# Mutating a nanobody against an EthD domain-containing protein

The target is an EthD domain-containing protein from Chloroflexota.

Target sequence: MQKLVFVLQLRDDMGREEALRYWREAHGPIACKLPGLKKYVQDHATAALEGDLQFGGVAELWFDSREALESALASPEWRATLADVPNFAVLERSWGALVDEVAVV

Starting nanobody, numbered sequentially rather than by an antibody scheme: QVQLVESGGGLVQAGGSLRLSCTASGRTSDINDMAWFRQAPGKEREFLATVNWDDDTTYYMDSVKGRFTISRDKGKNTVYLQMDSLKPEDTAVYYCTANLIEEPGKKYWGQGTQVTVSS

Co-folded model of the target and the binder:
């Protein structure tokens, strides 16, 4: 399995609850159209361990292989997913990475 | 780049209706979606509704669902917001927006149109 992680900064000019609801209900179905996507999880941040919350949440996306992931990132569905992000988040203050998922337990 | 021009705002009595229009020009073939936001004095900007430009899929916030209808005319590069059963709480500046496929971090905004609902 290959995994993409994306840390999202929500729009400051939109209520936090409304932005997270958009993410779940409007953006989620768009992202689900990615070719080869096997699992999609939205981690909605609810409380900071210390201080104020510093981000909105984390998107986690799984693919069977690096080839499948790379094909999805080249797809028009990926472009549409990114184009929708400004409806709830700030893409330039968000960031993504390919990760190796290492189970320590 | 796209330019967005709203029209159709004004004064209306509570319970009344109003239809907003927003016409896009420029790189309109690159439009992913168009949306409506509003901002009342002293409040945060509020997302209302969006329509996908390709497949016409819509999404509405619960606060306006059933009262507002977003639609688009792809041939005229125009998005509409039909607002029915208006309440004084709907008084705000209404903004049209567009997101482009090839500029995914950028959202285009119109100048806004004032809607005032009298009690």
């Amino acid at each position: 399995m290959q995994k993409l992680v994306f840390v999202l900064q929500l729009r400051d000019d939109m209520g936090r609850e409304e932005a997270l609801r958009y993410w779940r209900e409007a953006h989620g179905p768009i992202a689900c159209k990615l070719p080869g996507l096997k699992k999609y999880v939205q981690d909605h941040a609810t409380a900071a361990l210390e201080g104020d919350l510093q981000f909105g949440g984390v998107a986690e996306l799984w693919f069977d292989s690096r080839e499948a992931l790379e094909s999805a990132l080249a797809s028009p569905e990926w472009r549409a997913t990114l184009a929708d992000v400004p409806n709830f988040a700030v893409l330039e203050r968000s960031w993504g990475a390919l990760v190796d998922e290492v189970a320590v337990v | 780049q796209v330019q967005l021009v709203e029209s159709g705002g004004g004064l209306v009595q509570a319970g009344g209706s109003l239809r907003l229009s927003c016409t896009a020009s420029g790189r309109t073939s690159d439009i992913n979606d168009m949306a409506w936001f509003r901002q009342a004095p002293g409040k945060e900007r509020e997302f209302l509704a969006t329509v996908n430009w390709d497949d016409d899929t819509t999404y509405y916030m619960d606060s306006v669902k059933g009262r507002f209808t977003i639609s688009r005319d792809k041939g005229k590069n125009t998005v509409y917001l039909q607002m029915d059963s208006l309440k004084p709480e709907d008084t705000a500046v209404y903004y049209c927006t567009a997101n482009l496929i090839e500029e995914p971090g950028k959202k285009y905004w119109g100048q806004g149109t004032q809607v005032t609902v009298s009690s």

All structures and binding effects described here are computed, not measured.

## Y59N and K107N

The starting design serves as the running best. Its Tyr59, in CDR2, lies against target Tyr22, Glu25 and Ala26 and hydrogen-bonds to Glu25. Its Lys107, in CDR3, rests on target Pro86 and hydrogen-bonds to Asn87. With Y59N and K107N, the nanobody is predicted to be a far poorer binder than the running best.

No reliable complex emerges, and both mutations are dropped. Shortening these side chains probably removes useful contact, but their effects cannot be separated.

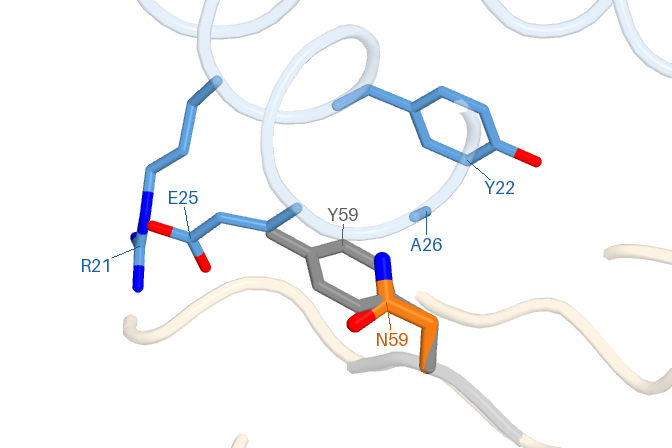
Y59N laid onto the earlier pose, with the old side chain in gray, the new one in orange, and target Arg21, Tyr22, Glu25 and Ala26 in blue. The close-ups each come from a single predicted structure, whose polar contacts are dashed; a bond that most other predictions lack is treated as absent in the text.

## N32P and N99Y

Binder Asn32, in CDR1, touches target Ala83. Binder Asn99, in CDR3, sits against target Pro86 and hydrogen-bonds to Asn87 and the backbone of Ala83. Relative to the running best, N32P with N99Y makes the predicted interaction much weaker.

The variant cannot be placed with confidence and is discarded. Proline may distort CDR1, or tyrosine may be too large for the polar site that Asn99 fills.

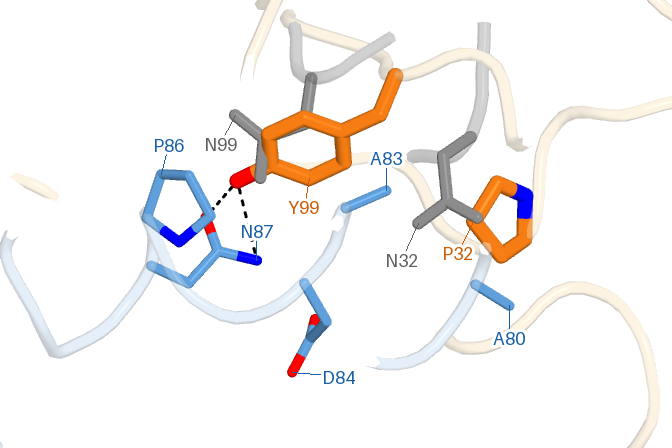
N32P and N99Y beside target Ala80, Ala83, Asp84, Pro86 and Asn87.

## I101E

Binder Ile101, in CDR3, only grazes target Arg79 and Ala83. Were the binder to take on I101E, the expected result would be little change in binding.

Glutamate brushes Ala83 and forms no salt bridge with Arg79, while binder Asn99 loses its packing against target Pro86. One marginal side chain seems to have replaced another, and the running best keeps isoleucine.

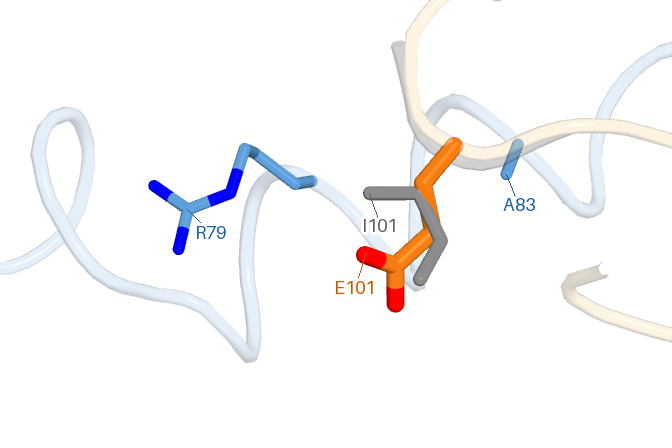
I101E beside target Arg79 and Ala83.

## D33N and I101L

Binder Asp33, in CDR1, hydrogen-bonds to target Asn87 but lies near the like charge of target Asp84. Binder Ile101 scarcely reaches target Arg79 and Ala83. Introducing D33N and I101L is predicted to raise binding to the target.

Asn33 keeps the bond to Asn87 and also bonds to the backbone of Ala83, while Leu101 settles against target Arg79 and Ala80. The neutral amide plausibly relieves repulsion, and leucine's different branching may fit the helix better, though neither mutation is tested alone. Both enter the running best.

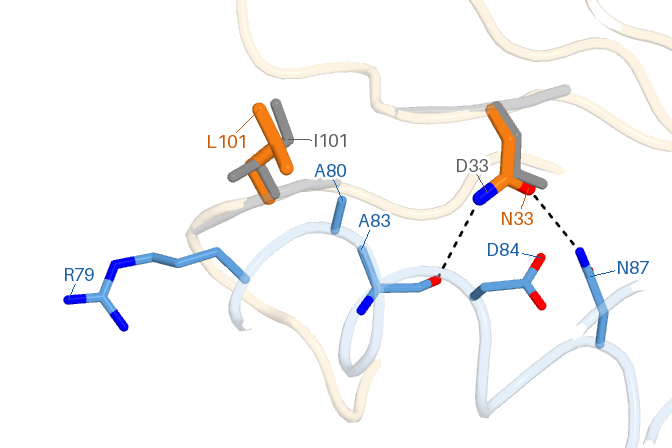
D33N and I101L beside target Arg79, Ala80, Ala83, Asp84 and Asn87.

## G105Y

Binder Gly105, in CDR3, makes glancing contact with target Pro86 and Leu91. If the binder undergoes G105Y, its complex with the target is expected to form far less readily.

No dependable binding arrangement is found, so glycine stays. There may be no room for a ring here, or the loop may need a backbone conformation that only glycine adopts easily.

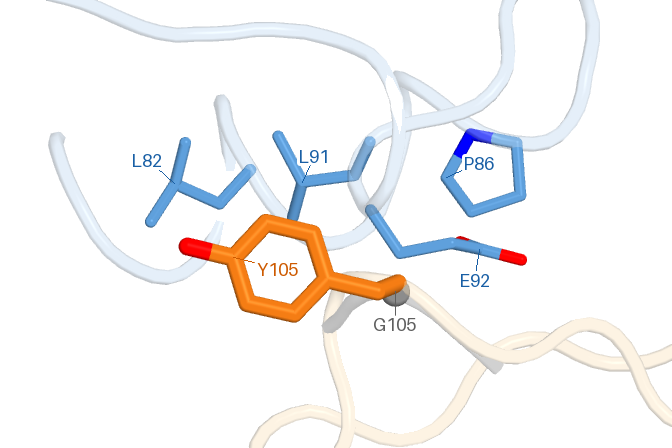
G105Y laid onto the earlier pose, beside target Leu82, Pro86, Leu91 and Glu92.

## L101E and G105A

Binder Leu101 lies against target Arg79 and Ala80, and binder Gly105 skims target Pro86 and Leu91. With L101E and G105A, the nanobody is predicted to bind far more poorly than the running best.

Its placement is uncertain, and neither mutation is kept. Glutamate was tolerated at 101 earlier, which casts suspicion on even a methyl group at 105. Here, however, glutamate replaces a better-packed leucine, so either mutation could contribute.

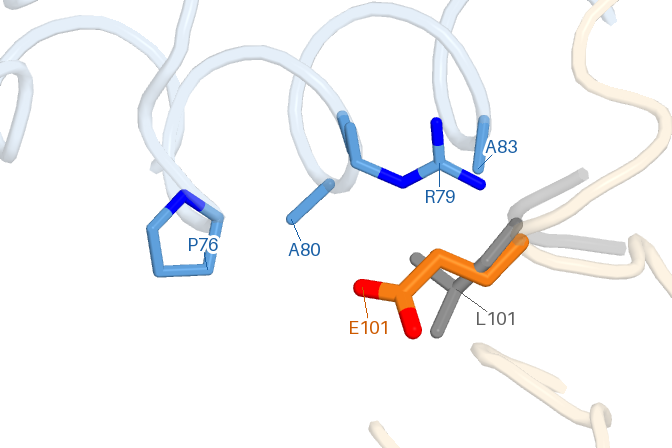
L101E beside target Pro76, Arg79, Ala80 and Ala83.

## Y59F

Binder Tyr59 covers target Tyr22, Glu25 and Ala26 and hydrogen-bonds to Glu25. Relative to the running best, Y59F makes the modelled interaction much weaker.

The variant yields no trustworthy complex and is set aside. Phenylalanine lacks only the hydroxyl of tyrosine, which suggests that a polar group on the ring matters beside the target's glutamate.

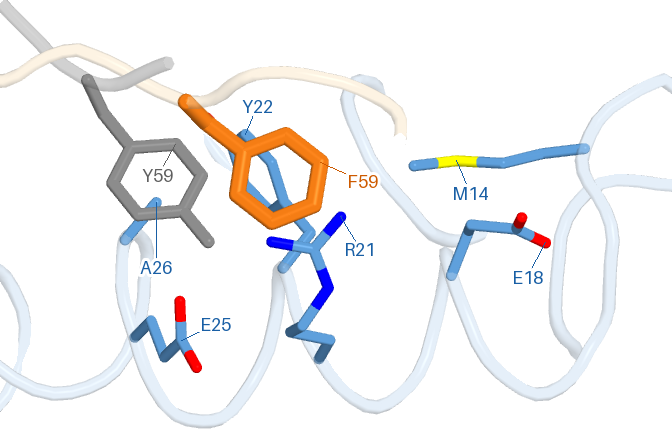
Y59F beside target Met14, Glu18, Arg21, Tyr22, Glu25 and Ala26.

## Y59L

This mutation puts an aliphatic side chain where binder Tyr59 meets target Tyr22, Glu25 and Ala26. Were the binder to take on Y59L, the predicted result would be a large loss of binding.

Leucine reaches only Ala26. Elsewhere, binder Asp62 comes near the like charge of target Glu25, and binder Asn33 loses its bond to the backbone of target Ala83. New framework contacts with target Met14 and Arg21 apparently do not compensate. Leucine seems too small and nonpolar for this helical surface, and it is not kept.

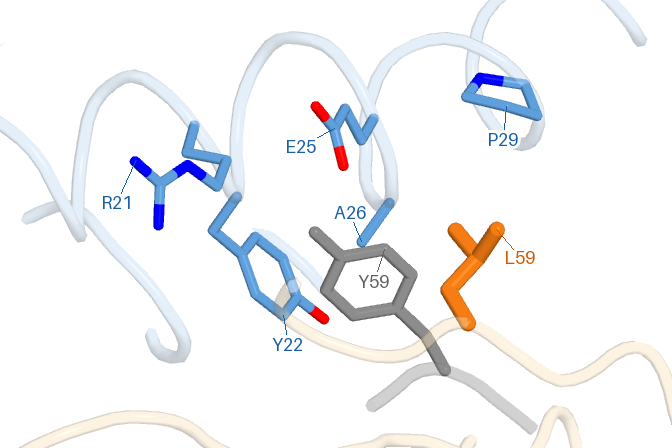
Y59L beside target Arg21, Tyr22, Glu25, Ala26 and Pro29.

## T97I and K107P

Binder Thr97, in CDR3, lightly touches target Asn87. Binder Lys107 lies along target Pro86 and Asn87 and hydrogen-bonds to the latter. Introducing T97I and K107P is predicted to lower binding sharply.

The nanobody is modelled in a different orientation, with Pro107 against target Glu67 and Ser71 and Ile97 just reaching target Ala74. This move probably reflects disruption of the original interface. Proline cannot donate a hydrogen bond and constrains the backbone, but isoleucine may share the blame. Both are dropped.

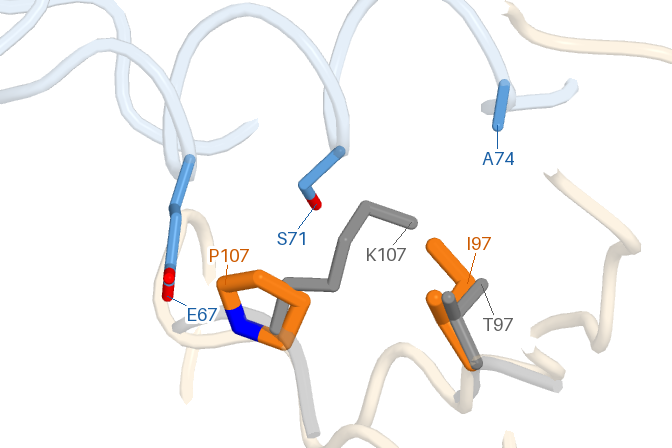
T97I and K107P, with the old binder laid onto the new pose, beside target Glu67, Ser71 and Ala74.

## N99V

Binder Asn99 touches target Pro86 and hydrogen-bonds to Asn87 and the backbone of Ala83. If the binder undergoes N99V, the complex is predicted to form much less readily.

Valine nestles against Ala83 and Pro86, but the hydrogen bonds vanish, and binder Arg45 loses its packing against target Asp13. Nonpolar contact appears to be a poor substitute for the amide's bonds, so Asn99 stays.

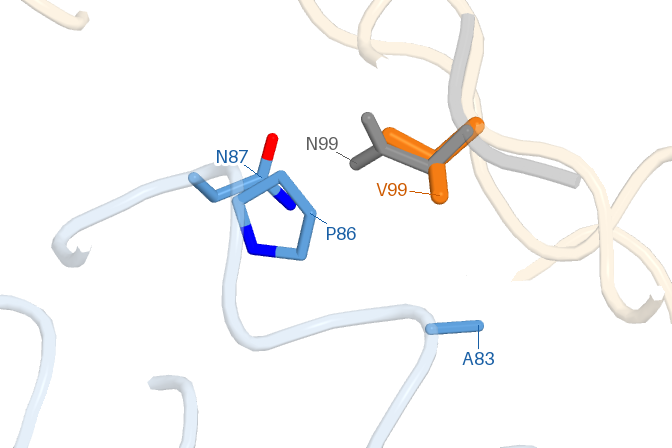
N99V beside target Ala83, Pro86 and Asn87.

## K107L

Binder Lys107 combines packing against target Pro86 and Asn87 with a hydrogen bond to Asn87. With K107L, the nanobody is expected to be a far poorer binder than the running best.

Leucine preserves the packing but cannot make the bond. Contacts also lapse between binder Asn33 and the backbone of target Ala83, binder Tyr59 and target Tyr22, and binder Met61 and target Glu18. Position 107 seems to need a polar tip, and the mutation is discarded.

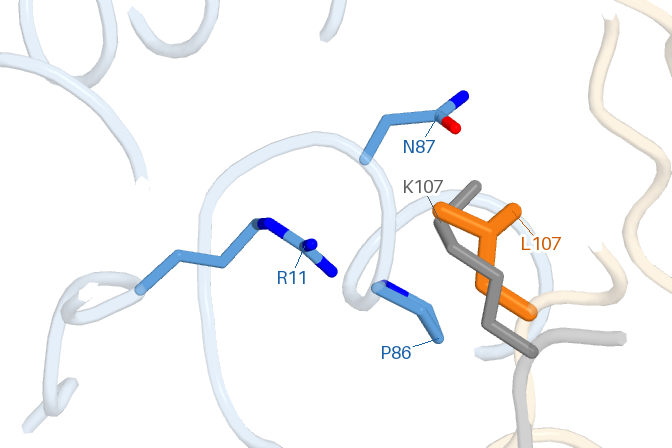
K107L beside target Arg11, Pro86 and Asn87.

## T97Q

Binder Thr97 has only faint contact with target Asn87. Relative to the running best, T97Q makes the computed interaction much weaker.

No reliable complex is available, and the contacts do not explain the loss. A longer side chain might disturb the base of CDR3. Threonine remains.

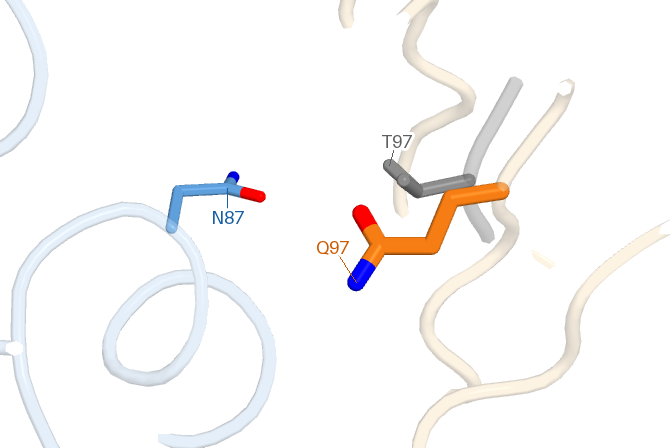
T97Q beside target Asn87.

## K107Q

Binder Lys107, which leans on target Pro86 and Asn87 and bonds to Asn87, is here exchanged for a neutral amide. Were the binder to take on K107Q, the predicted result would be an improvement in binding.

Gln107 keeps the Pro86 contact and hydrogen-bonds to both Asn87 and target Arg11. Binder Phe37, in the framework, now meets Arg11 as well. Unlike lysine or leucine, glutamine has a side chain that can accept a hydrogen bond from arginine, and removing a positive charge near Arg11 may also help. K107Q joins the running best.

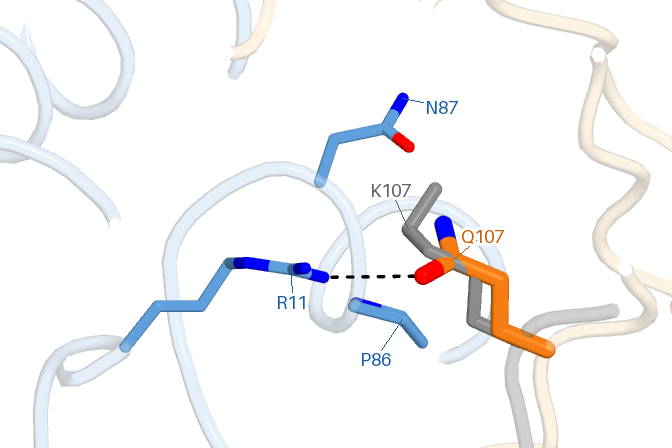
K107Q beside target Arg11, Pro86 and Asn87.

## N32F and Y59W

Binder Asn32 touches target Ala83. Binder Tyr59 still covers target Tyr22, Glu25 and Ala26, although in the current running best it shows no hydrogen bond to Glu25. Introducing N32F and Y59W is expected to raise binding to the target.

Phe32 spreads over a nonpolar patch formed by target Ile30, Ala80 and Ala83. Trp59 keeps the tyrosine's packing, extends to target Arg21 and hydrogen-bonds to Glu25. Binder Asn33 switches its bond from target Asn87 to Asp84, and binder Asn99 gains packing against Ala83.

Like tyrosine, tryptophan pairs an aromatic surface with a hydrogen-bond donor, a combination that asparagine, phenylalanine and leucine lack. That may explain why it fits, but the gain cannot be assigned to either mutation alone. Both are carried forward.

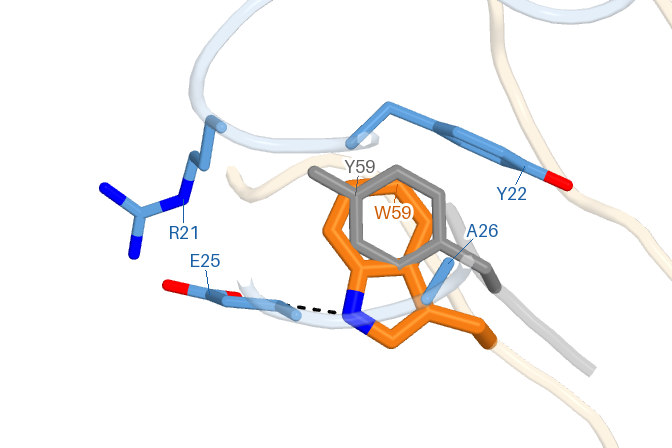
Y59W beside target Arg21, Tyr22, Glu25 and Ala26.

## F32N and L101V

Binder Phe32 contacts target Ile30, Ala80 and Ala83, while binder Leu101 now rests on Ala80. If the binder undergoes F32N and L101V, its complex is predicted to form less readily.

Asn32 retains Ala80 and Ala83 but loses Ile30, and Val101 meets target Arg79 instead of Ala80. Binder Asn33 returns from target Asp84 to Asn87, and binder Asn99 loses its packing against Ala83. The result is consistent with a useful ring at 32, although valine may also carry a cost. The running best is unchanged.

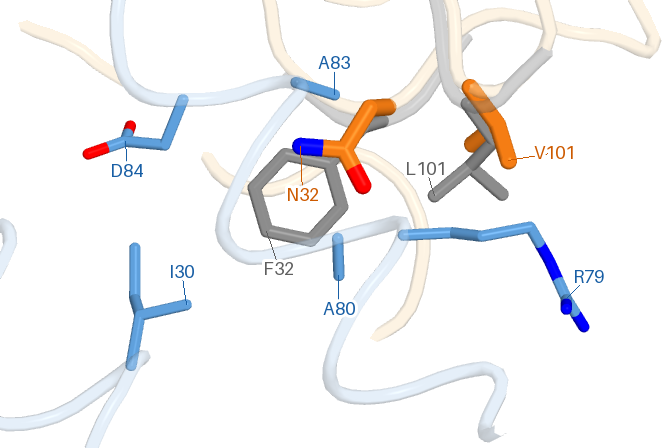
F32N and L101V beside target Ile30, Arg79, Ala80, Ala83 and Asp84.

## L101M

Binder Leu101 sits against target Ala80. With L101M, the nanobody is predicted to bind about as well as the running best.

Methionine stretches across target Pro76, Arg79 and Ala80. The wider contact brings no clear benefit, perhaps because ordering a flexible side chain offsets it. Leucine is retained.

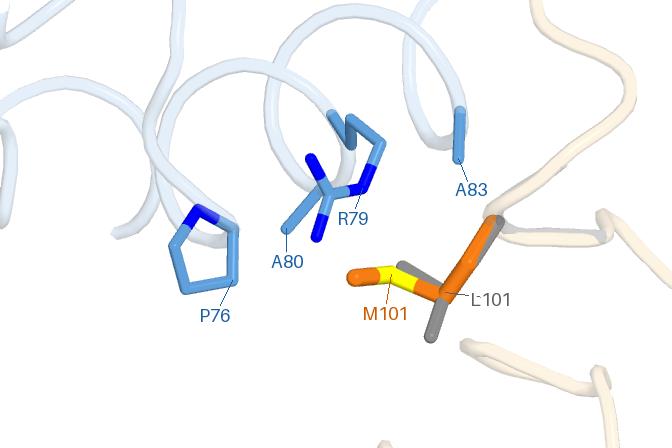
L101M beside target Pro76, Arg79, Ala80 and Ala83.

## The design with N32F, D33N, Y59W, I101L and K107Q

The best design overall carries these five mutations. It is predicted to bind far better than the starting nanobody, and its interface is modelled with confidence.

Final sequence: QVQLVESGGGLVQAGGSLRLSCTASGRTSDIFNMAWFRQAPGKEREFLATVNWDDDTTWYMDSVKGRFTISRDKGKNTVYLQMDSLKPEDTAVYYCTANLLEEPGKQYWGQGTQVTVSS

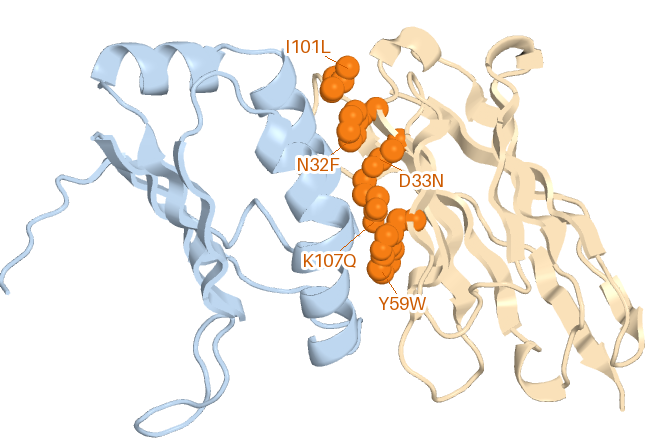
The whole final complex, with the target in pale blue, the binder in pale orange and the side chains that differ from the start as orange spheres.

## What this target wants from a binder

The predictions favor an aromatic side chain with a hydrogen-bond donor at binder position 59, facing target Arg21, Tyr22, Glu25 and Ala26. They favor neutral amides where the binder meets target Ala83, Asp84, Asn87 and Arg11: asparagine at 33 and 99, and glutamine at 107. Phenylalanine at 32 and leucine at 101 suit the nonpolar surface around target Ile30 and Ala80, with methionine serving about equally at 101. The gains at 32, 33, 59 and 101 come from paired mutations, so their individual shares are uncertain.

Unmutated residues complete the modelled interface. Binder Arg45, Asp55, Asp62 and Glu102 form salt bridges with target Asp13, Lys33, Arg21 and Arg79, respectively, and binder Phe47 lies against target Met14, Tyr22 and Asn87.

The predictions disfavor removing the ring or its donor at binder position 59, and trading hydrogen bonds for nonpolar packing at 99 or 107. They also suggest avoiding like charges at 33 and 107, beside target Asp84 and Arg11. They favor leaving binder Thr97 and Gly105 in place: these residues hardly contact the target, yet every variant that alters either is predicted to bind far more weakly.